Q: The target is the preprotein translocase subunit SecB from Coprobacillus cateniformis: MLEYTIQDHEVIRNQFEVNQNNEHVNENLELDISGEIAVPTYDNNSNDIQVNIILTLGNDETRFKFLIETVTIISLLNQVSDIEQNCSDIAIQKTIETSNQILKIYNFNDITIPLPETASEIFES

The starting binder is a nanobody: QVQLQESGGGLVQAGGSLRLSCAASGSTSNIILMDWDRQAPGKQRELVATIYRRGTTEYADSVKGRFTISRDNAKNTVYLQMNSLKPEDTAVYYCNAFVKIAPGKARIYWGQGTQVTVSS

Predicted structure:
Amino acid sequence: MLEYTIQDHEVIRNQFEVNQNNEHVNENLELDISGEIAVPTYDNNSNDIQVNIILTLGNDETRFKFLIETVTIISLLNQVSDIEQNCSDIAIQKTIETSNQILKIYNFNDITIPLPETASEIFES
Amino acid sequence: QVQLQESGGGLVQAGGSLRLSCAASGSTSNIILMDWDRQAPGKQRELVATIYRRGTTEYADSVKGRFTISRDNAKNTVYLQMNSLKPEDTAVYYCNAFVKIAPGKARIYWGQGTQVTVSS
Repeated sequence: MLEYTIQDHEVIRNQFEVNQNNEHVNENLELDISGEIAVPTYDNNSNDIQVNIILTLGNDETRFKFLIETVTIISLLNQVSDIEQNCSDIAIQKTIETSNQILKIYNFNDITIPLPETASEIFES
Repeated sequence: QVQLQESGGGLVQAGGSLRLSCAASGSTSNIILMDWDRQAPGKQRELVATIYRRGTTEYADSVKGRFTISRDNAKNTVYLQMNSLKPEDTAVYYCNAFVKIAPGKARIYWGQGTQVTVSS
């Protein structure tokens, strides 16, 4: 079982654009998730793992278009296999949660990005 | 791509039961989860139940033990069996699908909703 703490989770970009006066807006939202992970090297005394996630939701044809970029710093409390997979899952889920909070701030209360069982399901071929 | 149609809502007395259905059509093979959420008048939309591609289920605390989500893969249909209904379960219930369309890309589909009204 993975044991960890989130040392930091920051929004480093947030771009939200509401599409106005569009009667025939596409109601089906597209989600795009990408990111990078940096694990400690042997020359580094830090055990913290940094995950950068870029998430976009919507486009010019939907009610809004939204881009968020986050940095999540994770400290592992036990040794596990699949560090990259586990930390990416944590960071993606945290980013989806943050995105859902931002949607509420913009009064899109009828929209929630679902949380997959594992974030890797979005990336499987 | 994917279309969702809810049915089975209605008026029921407290303590009664209803079964909601969500029929999925179109390109359904890449659905990674389906869920039910609900929105009561004047309230935020809240997640009720999720069924994942591998069959795992999750429930909101407020419905755990009373509601059961299930799936019939042959019909591409997800069900929400609602037992022991309470007036606070009154809401519009929406079916949603989260569909992978390419690596790192997904699309969220919503149904139009079905009204559930529980009278005291």

Where do they meet?

A: Nothing here is measured: structures and binding outcomes are all computed. Numbering is sequential along each chain, with no antibody scheme.

In the binder's CDR3, Gly104, Ala106 and Ile108 pair backbone to backbone with a target strand at Ile33, Leu31 and Leu29. Binder Phe98 rests against target Leu31, Pro114, Pro116 and Ile122. CDR1 and CDR2 reach target Pro114, Glu117 and Glu121, while the framework meets target Asn109 to Ile111.

Q: Take that as the template, to be replaced whenever a round improves on it. If built, would a variant with p.Asp35Tyr and p.Ile108Thr beat it?

A: Probably not; it is predicted to fall short. Tyr35 in CDR1 gains contact with target Pro114, but Thr108 in CDR3 loses it, while hydrogen-bonding to the backbone of target Leu29. Framework Trp110 also leaves target Leu29 and Ile111. Lost nonpolar packing may be the cost, though neither mutation is isolated.

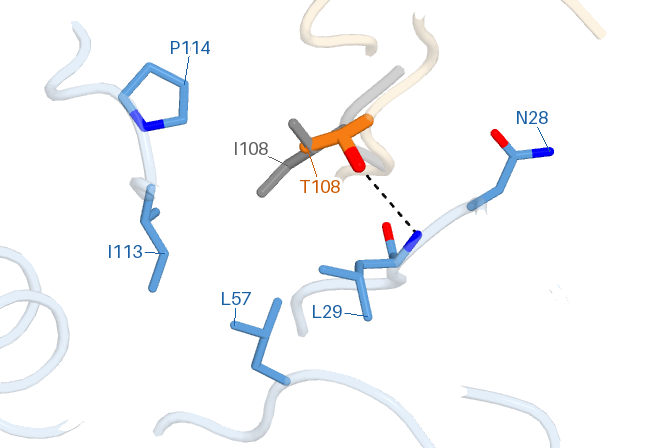
The site of p.Ile108Thr, with the old side chain gray, the new one orange and target residues, including Leu29 and Pro114, blue. Throughout, dashed lines are the polar contacts of just the one model drawn; the text counts only contacts that most of the models share.

Q: Do p.Arg53His and p.Ala106Val hurt or help?

A: They hurt predicted binding badly. His53 in CDR2 gives up a marginal contact with target Glu121. Val106 keeps its backbone pairing and adds packing with target Leu31 and Ile122, but binder Phe98 loses target Ile122 and binder Ile108 loses target Pro114. The branched valine may displace its neighbours.

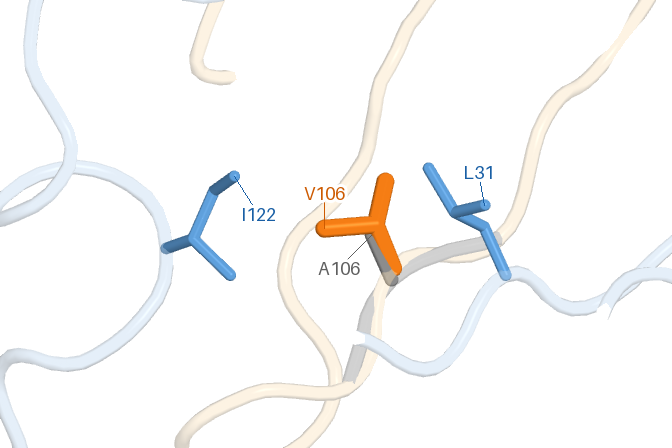
The mutation p.Ala106Val beside target Leu31 and Ile122.

Q: Is binding worse or better with p.Leu33Ala, p.Tyr52Arg, p.Phe98Asn and p.Pro103Met?

A: Worse, as modelled, and the binder sits differently. Arg52 in CDR2 forms salt bridges with target Glu117 and Glu121, and Met103 in CDR3 reaches target Ser125. However, Ala33 in CDR1 loses target Pro114, and Asn98 gives up phenylalanine's broad packing. The new charge pairs apparently cannot replace that hydrophobic cover.

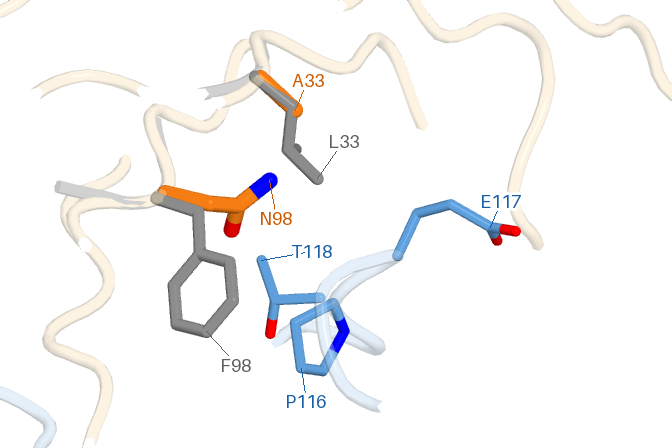
The mutations p.Phe98Asn and p.Leu33Ala near target Pro116, Glu117 and Thr118, with the old binder laid onto the new pose.

Q: What is the expected outcome of p.Gly104Ala with p.Lys105Arg?

A: Binding is likely impaired relative to the template. In CDR3, Arg105 adds a salt bridge to target Asp32. Ala104 touches target Phe123 and keeps the backbone bond to target Ile122, but loses the one to Ile33. Glycine, lacking a side chain, may fit best between these target segments.

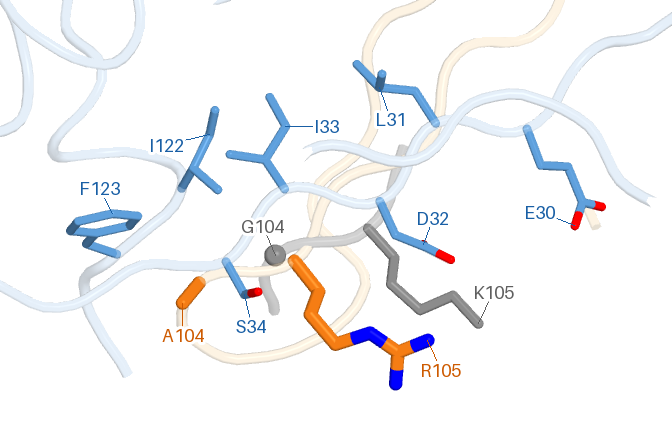
The mutations p.Gly104Ala and p.Lys105Arg with target Asp32, Ile33, Ile122 and Phe123.

Q: Would a variant with p.Phe98Leu and p.Ala106Asn bind less well than the template?

A: No, it is predicted to bind better, and it becomes the template. Leu98 keeps only target Pro114, while Asn106 adds packing and another backbone-directed hydrogen bond at target Leu31. Binder Lys100, Arg107 and Ile108 gain contacts with target Phe123, Asn28 and Leu31, respectively. A smaller residue at 98 may leave room for a larger one at 106.

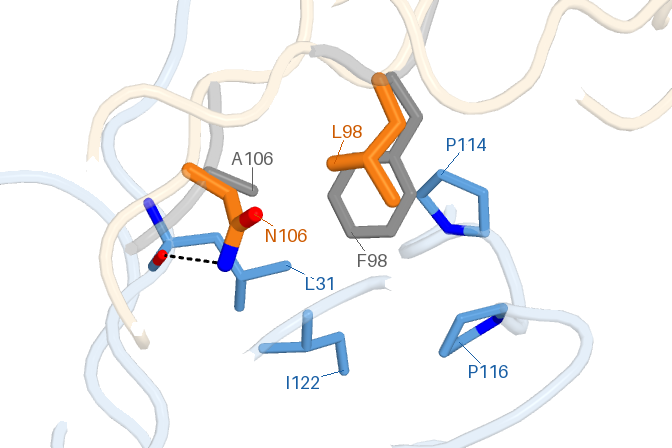
The mutations p.Ala106Asn and p.Phe98Leu among target Leu31, Pro114, Pro116 and Ile122.

Q: What impact do p.Lys100Arg and p.Gly104Ala have on binding strength?

A: Computed strength drops sharply. Arg100 in CDR3 gains a bond to the backbone of target Glu121 but abandons lysine's packing against target Ile122 and Phe123. The binder's Arg107 and Ile108 lose their recent gains too. Ala104 keeps its backbone bonds this time, so a broken bond cannot be a general explanation for alanine's results.

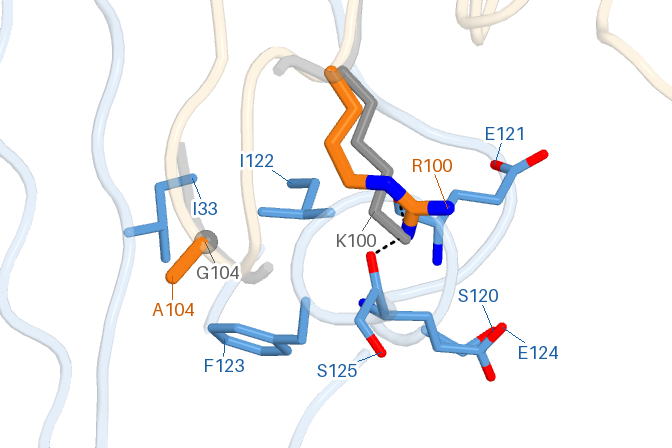
The mutations p.Lys100Arg and p.Gly104Ala with target Ile33 and Glu121 to Ser125.

Q: Would p.Asn106Asp with p.Arg107Lys beat the template?

A: Probably not; it is expected to fall far short. Asp106 retains the strand pairing but loses the extra hydrogen bond to target Leu31. Lys107 in CDR3 lacks arginine's salt bridge to target Glu30 and hydrogen bond to target Asn28, and binder Ile108 leaves target Leu31 and Ile113. A negative charge against nonpolar Leu31 is a plausible liability.

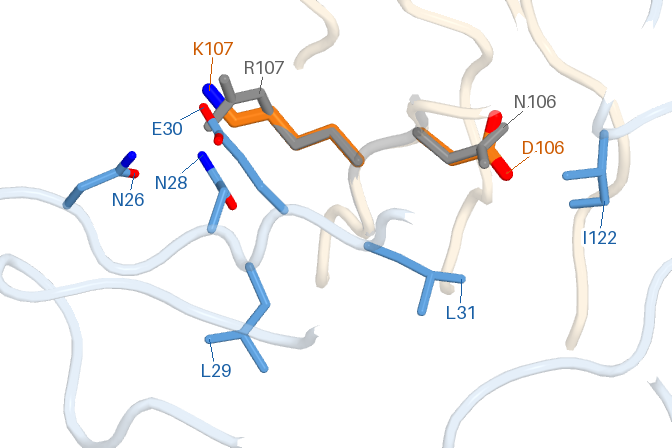
The mutations p.Asn106Asp and p.Arg107Lys beside target Asn28, Glu30 and Leu31.

Q: Do p.Arg54Lys and p.Lys100Tyr hurt or help?

A: They help, by prediction, and both enter the template. Tyr100 lies along target Ile122, Phe123, Glu124 and Ser125. Binder Ile32 and Asn106 also reach target Ile122, though Asn106 keeps only its backbone pairing with target Leu31. Lys54 in CDR2 loses a salt bridge to target Glu117, so the aromatic ring seems the likelier source of the gain, without being isolated.

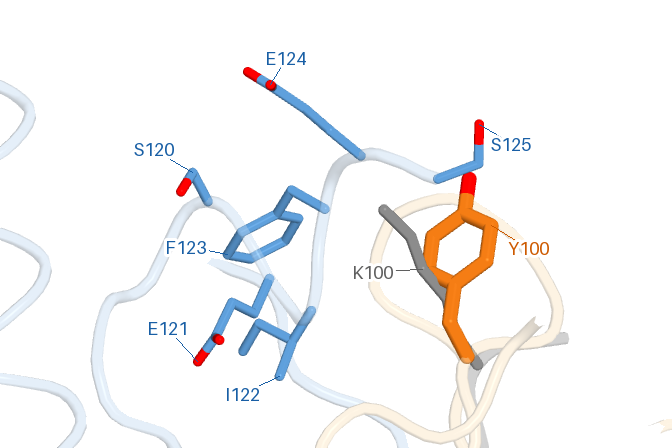
The mutation p.Lys100Tyr alongside target Ile122 to Ser125.

Q: Is binding worse or better with p.Tyr100Gln and p.Tyr109Asn?

A: The prediction is worse. Gln100 exchanges the ring's packing for hydrogen bonds to the backbones of target Glu121, Ile122 and Glu124. Binder Asn109 in CDR3 gains a hydrogen bond to target Asn28 as binder Arg107 loses its own. Such bonds compete with water and may not repay the lost packing.

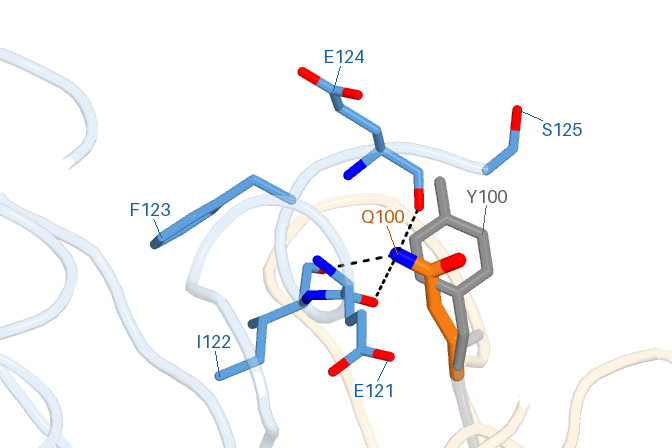
The mutation p.Tyr100Gln with target Glu121 to Ser125.

Q: What should be expected from p.Ile32Met, p.Gly104Ser, p.Arg107Gly and p.Tyr109Arg?

A: Binding is likely to be severely impaired. No reliable arrangement of the complex emerges, so new contacts cannot explain it. In the template, Ile32 in CDR1 touches target Glu121 and Ile122, Gly104 links target Ile33 and Ile122, and binder Arg107 and Tyr109 meet target Asn28. Any of these could matter.

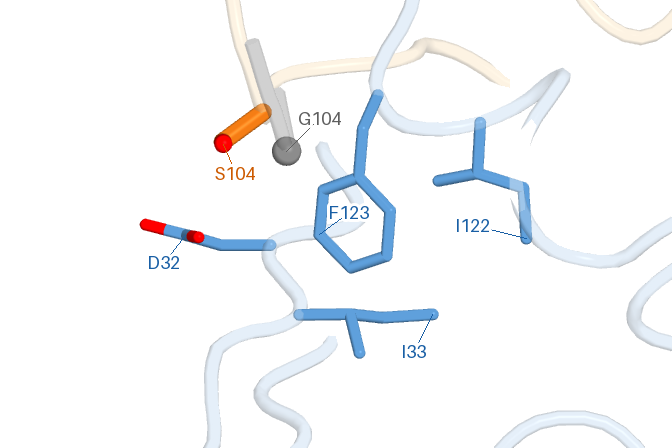
The mutation p.Gly104Ser with target Asp32, Ile33, Ile122 and Phe123.

Q: Would a variant carrying p.Gly104Tyr and p.Ile108Val bind less well?

A: Yes, far less well in the prediction, and again its placement is uncertain. Tyrosine may crowd the close backbone approach at 104, while valine shortens a side chain that reaches target Leu31, Ile113 and Pro114. Both are inferences from the template alone.

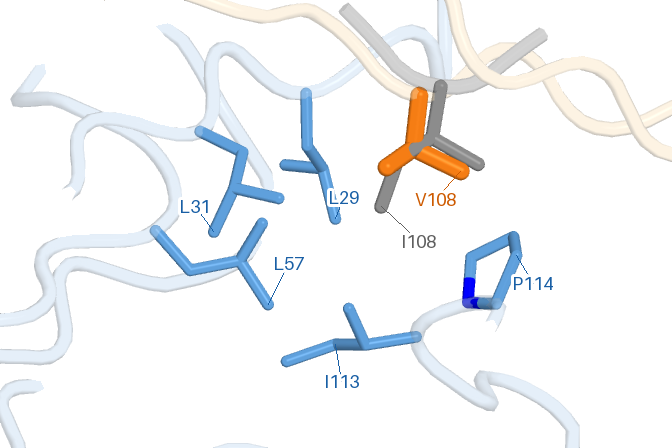
The mutation p.Ile108Val among target Leu29, Leu31, Ile113 and Pro114.

Q: How do p.Leu33Val and p.Ala102Ser affect binding strength?

A: Predicted strength is about unchanged, so the template stays. Val33 only grazes target Pro114, and CDR3 position 102 remains at the fringe of target Ile122. Elsewhere, gains and losses seem to cancel: binder Ile32 and Leu98 pick up target Pro116, for example, while binder Ile108 loses target Leu31.

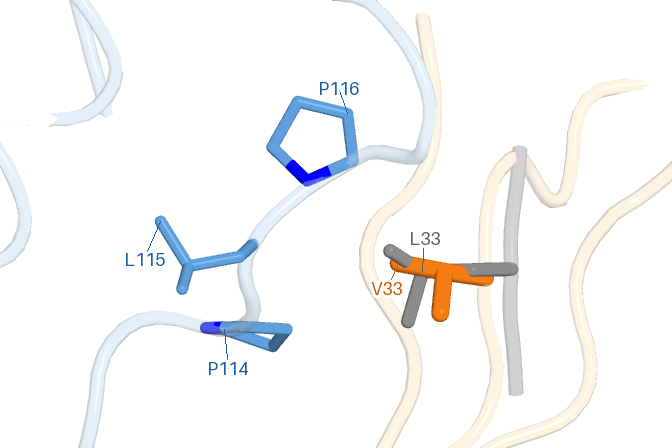
The mutation p.Leu33Val near target Pro114, Leu115 and Pro116.

Q: If built, would a variant with p.Leu98Thr and p.Ala102Ile beat the template?

A: Probably not; modelled binding is much weaker, with no trustworthy structure to interpret. Threonine puts a shorter, polar group where leucine covers target Pro114, which may be costly. Added bulk at 102, near target Ile122, could also contribute.

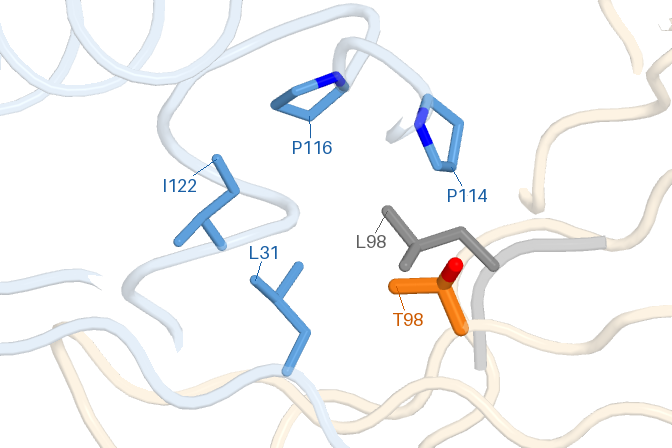
The mutation p.Leu98Thr with target Leu31, Pro114, Pro116 and Ile122.

Q: Do p.Met34Thr, p.Glu58Arg, p.Asn106Leu and p.Arg107Val hurt or help?

A: They help predicted binding, and all are carried forward. Leu106 keeps the strand pairing and nestles against both target Leu31 and Ile122, a good chemical match. Val107 surrenders the salt bridge to target Glu30, which therefore appears dispensable. Neither position 34 in CDR1 nor 58 in CDR2 makes lasting target contact before or after, though indirect effects remain possible.

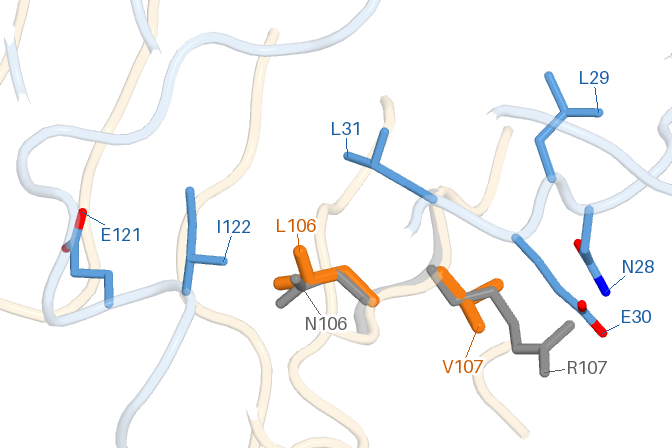
The mutations p.Asn106Leu and p.Arg107Val with target Asn28, Glu30, Leu31 and Ile122.

Q: Is binding worse or better with p.Leu33Ser and p.Ile108Val?

A: Worse, as computed. Ser33 merely brushes target Pro114, where leucine sits snugly. Val108 keeps its backbone bond and its contact with target Pro114 but no longer reaches target Ile113. Both mutations trim nonpolar cover from the same loop, which probably explains the decline.

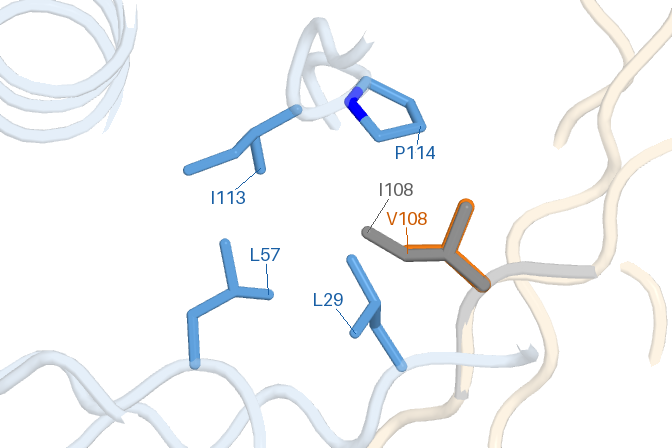
The mutation p.Ile108Val beside target Leu29, Ile113 and Pro114.

Q: Which design comes out best overall?

A: The template from round fourteen, predicted to bind far better than the start. Relative to that start, it carries p.Met34Thr, p.Arg54Lys, p.Glu58Arg, p.Phe98Leu, p.Lys100Tyr, p.Ala106Leu and p.Arg107Val, and its interface is modelled with confidence.

Its sequence is: QVQLQESGGGLVQAGGSLRLSCAASGSTSNIILTDWDRQAPGKQRELVATIYRKGTTRYADSVKGRFTISRDNAKNTVYLQMNSLKPEDTAVYYCNALVYIAPGKLVIYWGQGTQVTVSS

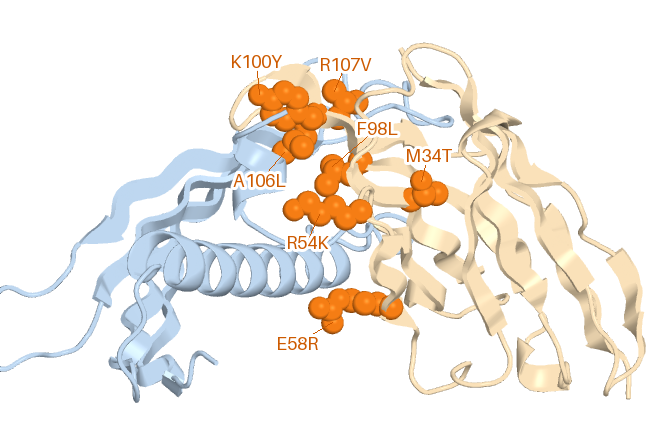
The whole final complex, with the target pale blue, the binder pale orange and side chains that differ from the start as orange spheres.

Q: What does this target want from a binder?

A: The predictions favor a CDR3 whose backbone at 104, 106 and 108 pairs with the target strand from Leu29 to Ile33, surrounded by well-fitted nonpolar side chains. That means glycine at 104, leucine at 106 against target Leu31 and Ile122, and isoleucine at 108 against target Ile113 and Pro114. Leucines at binder 33 and 98 cover target Pro114, with valine apparently tolerated at 33, and tyrosine at 100 lies along the target's C-terminal end. Binder Tyr52 and Thr56 at target Glu117, and framework Gln44, Arg45 and Trp110, complete the interface.

Because the mutations come in groups, each preference is an inference. The predictions disfavor designs with a side chain at 104, valine or aspartate at 106, small polar residues at 33 or 98, or a shorter residue at 108. They also argue against giving up hydrophobic packing for extra salt bridges or hydrogen bonds.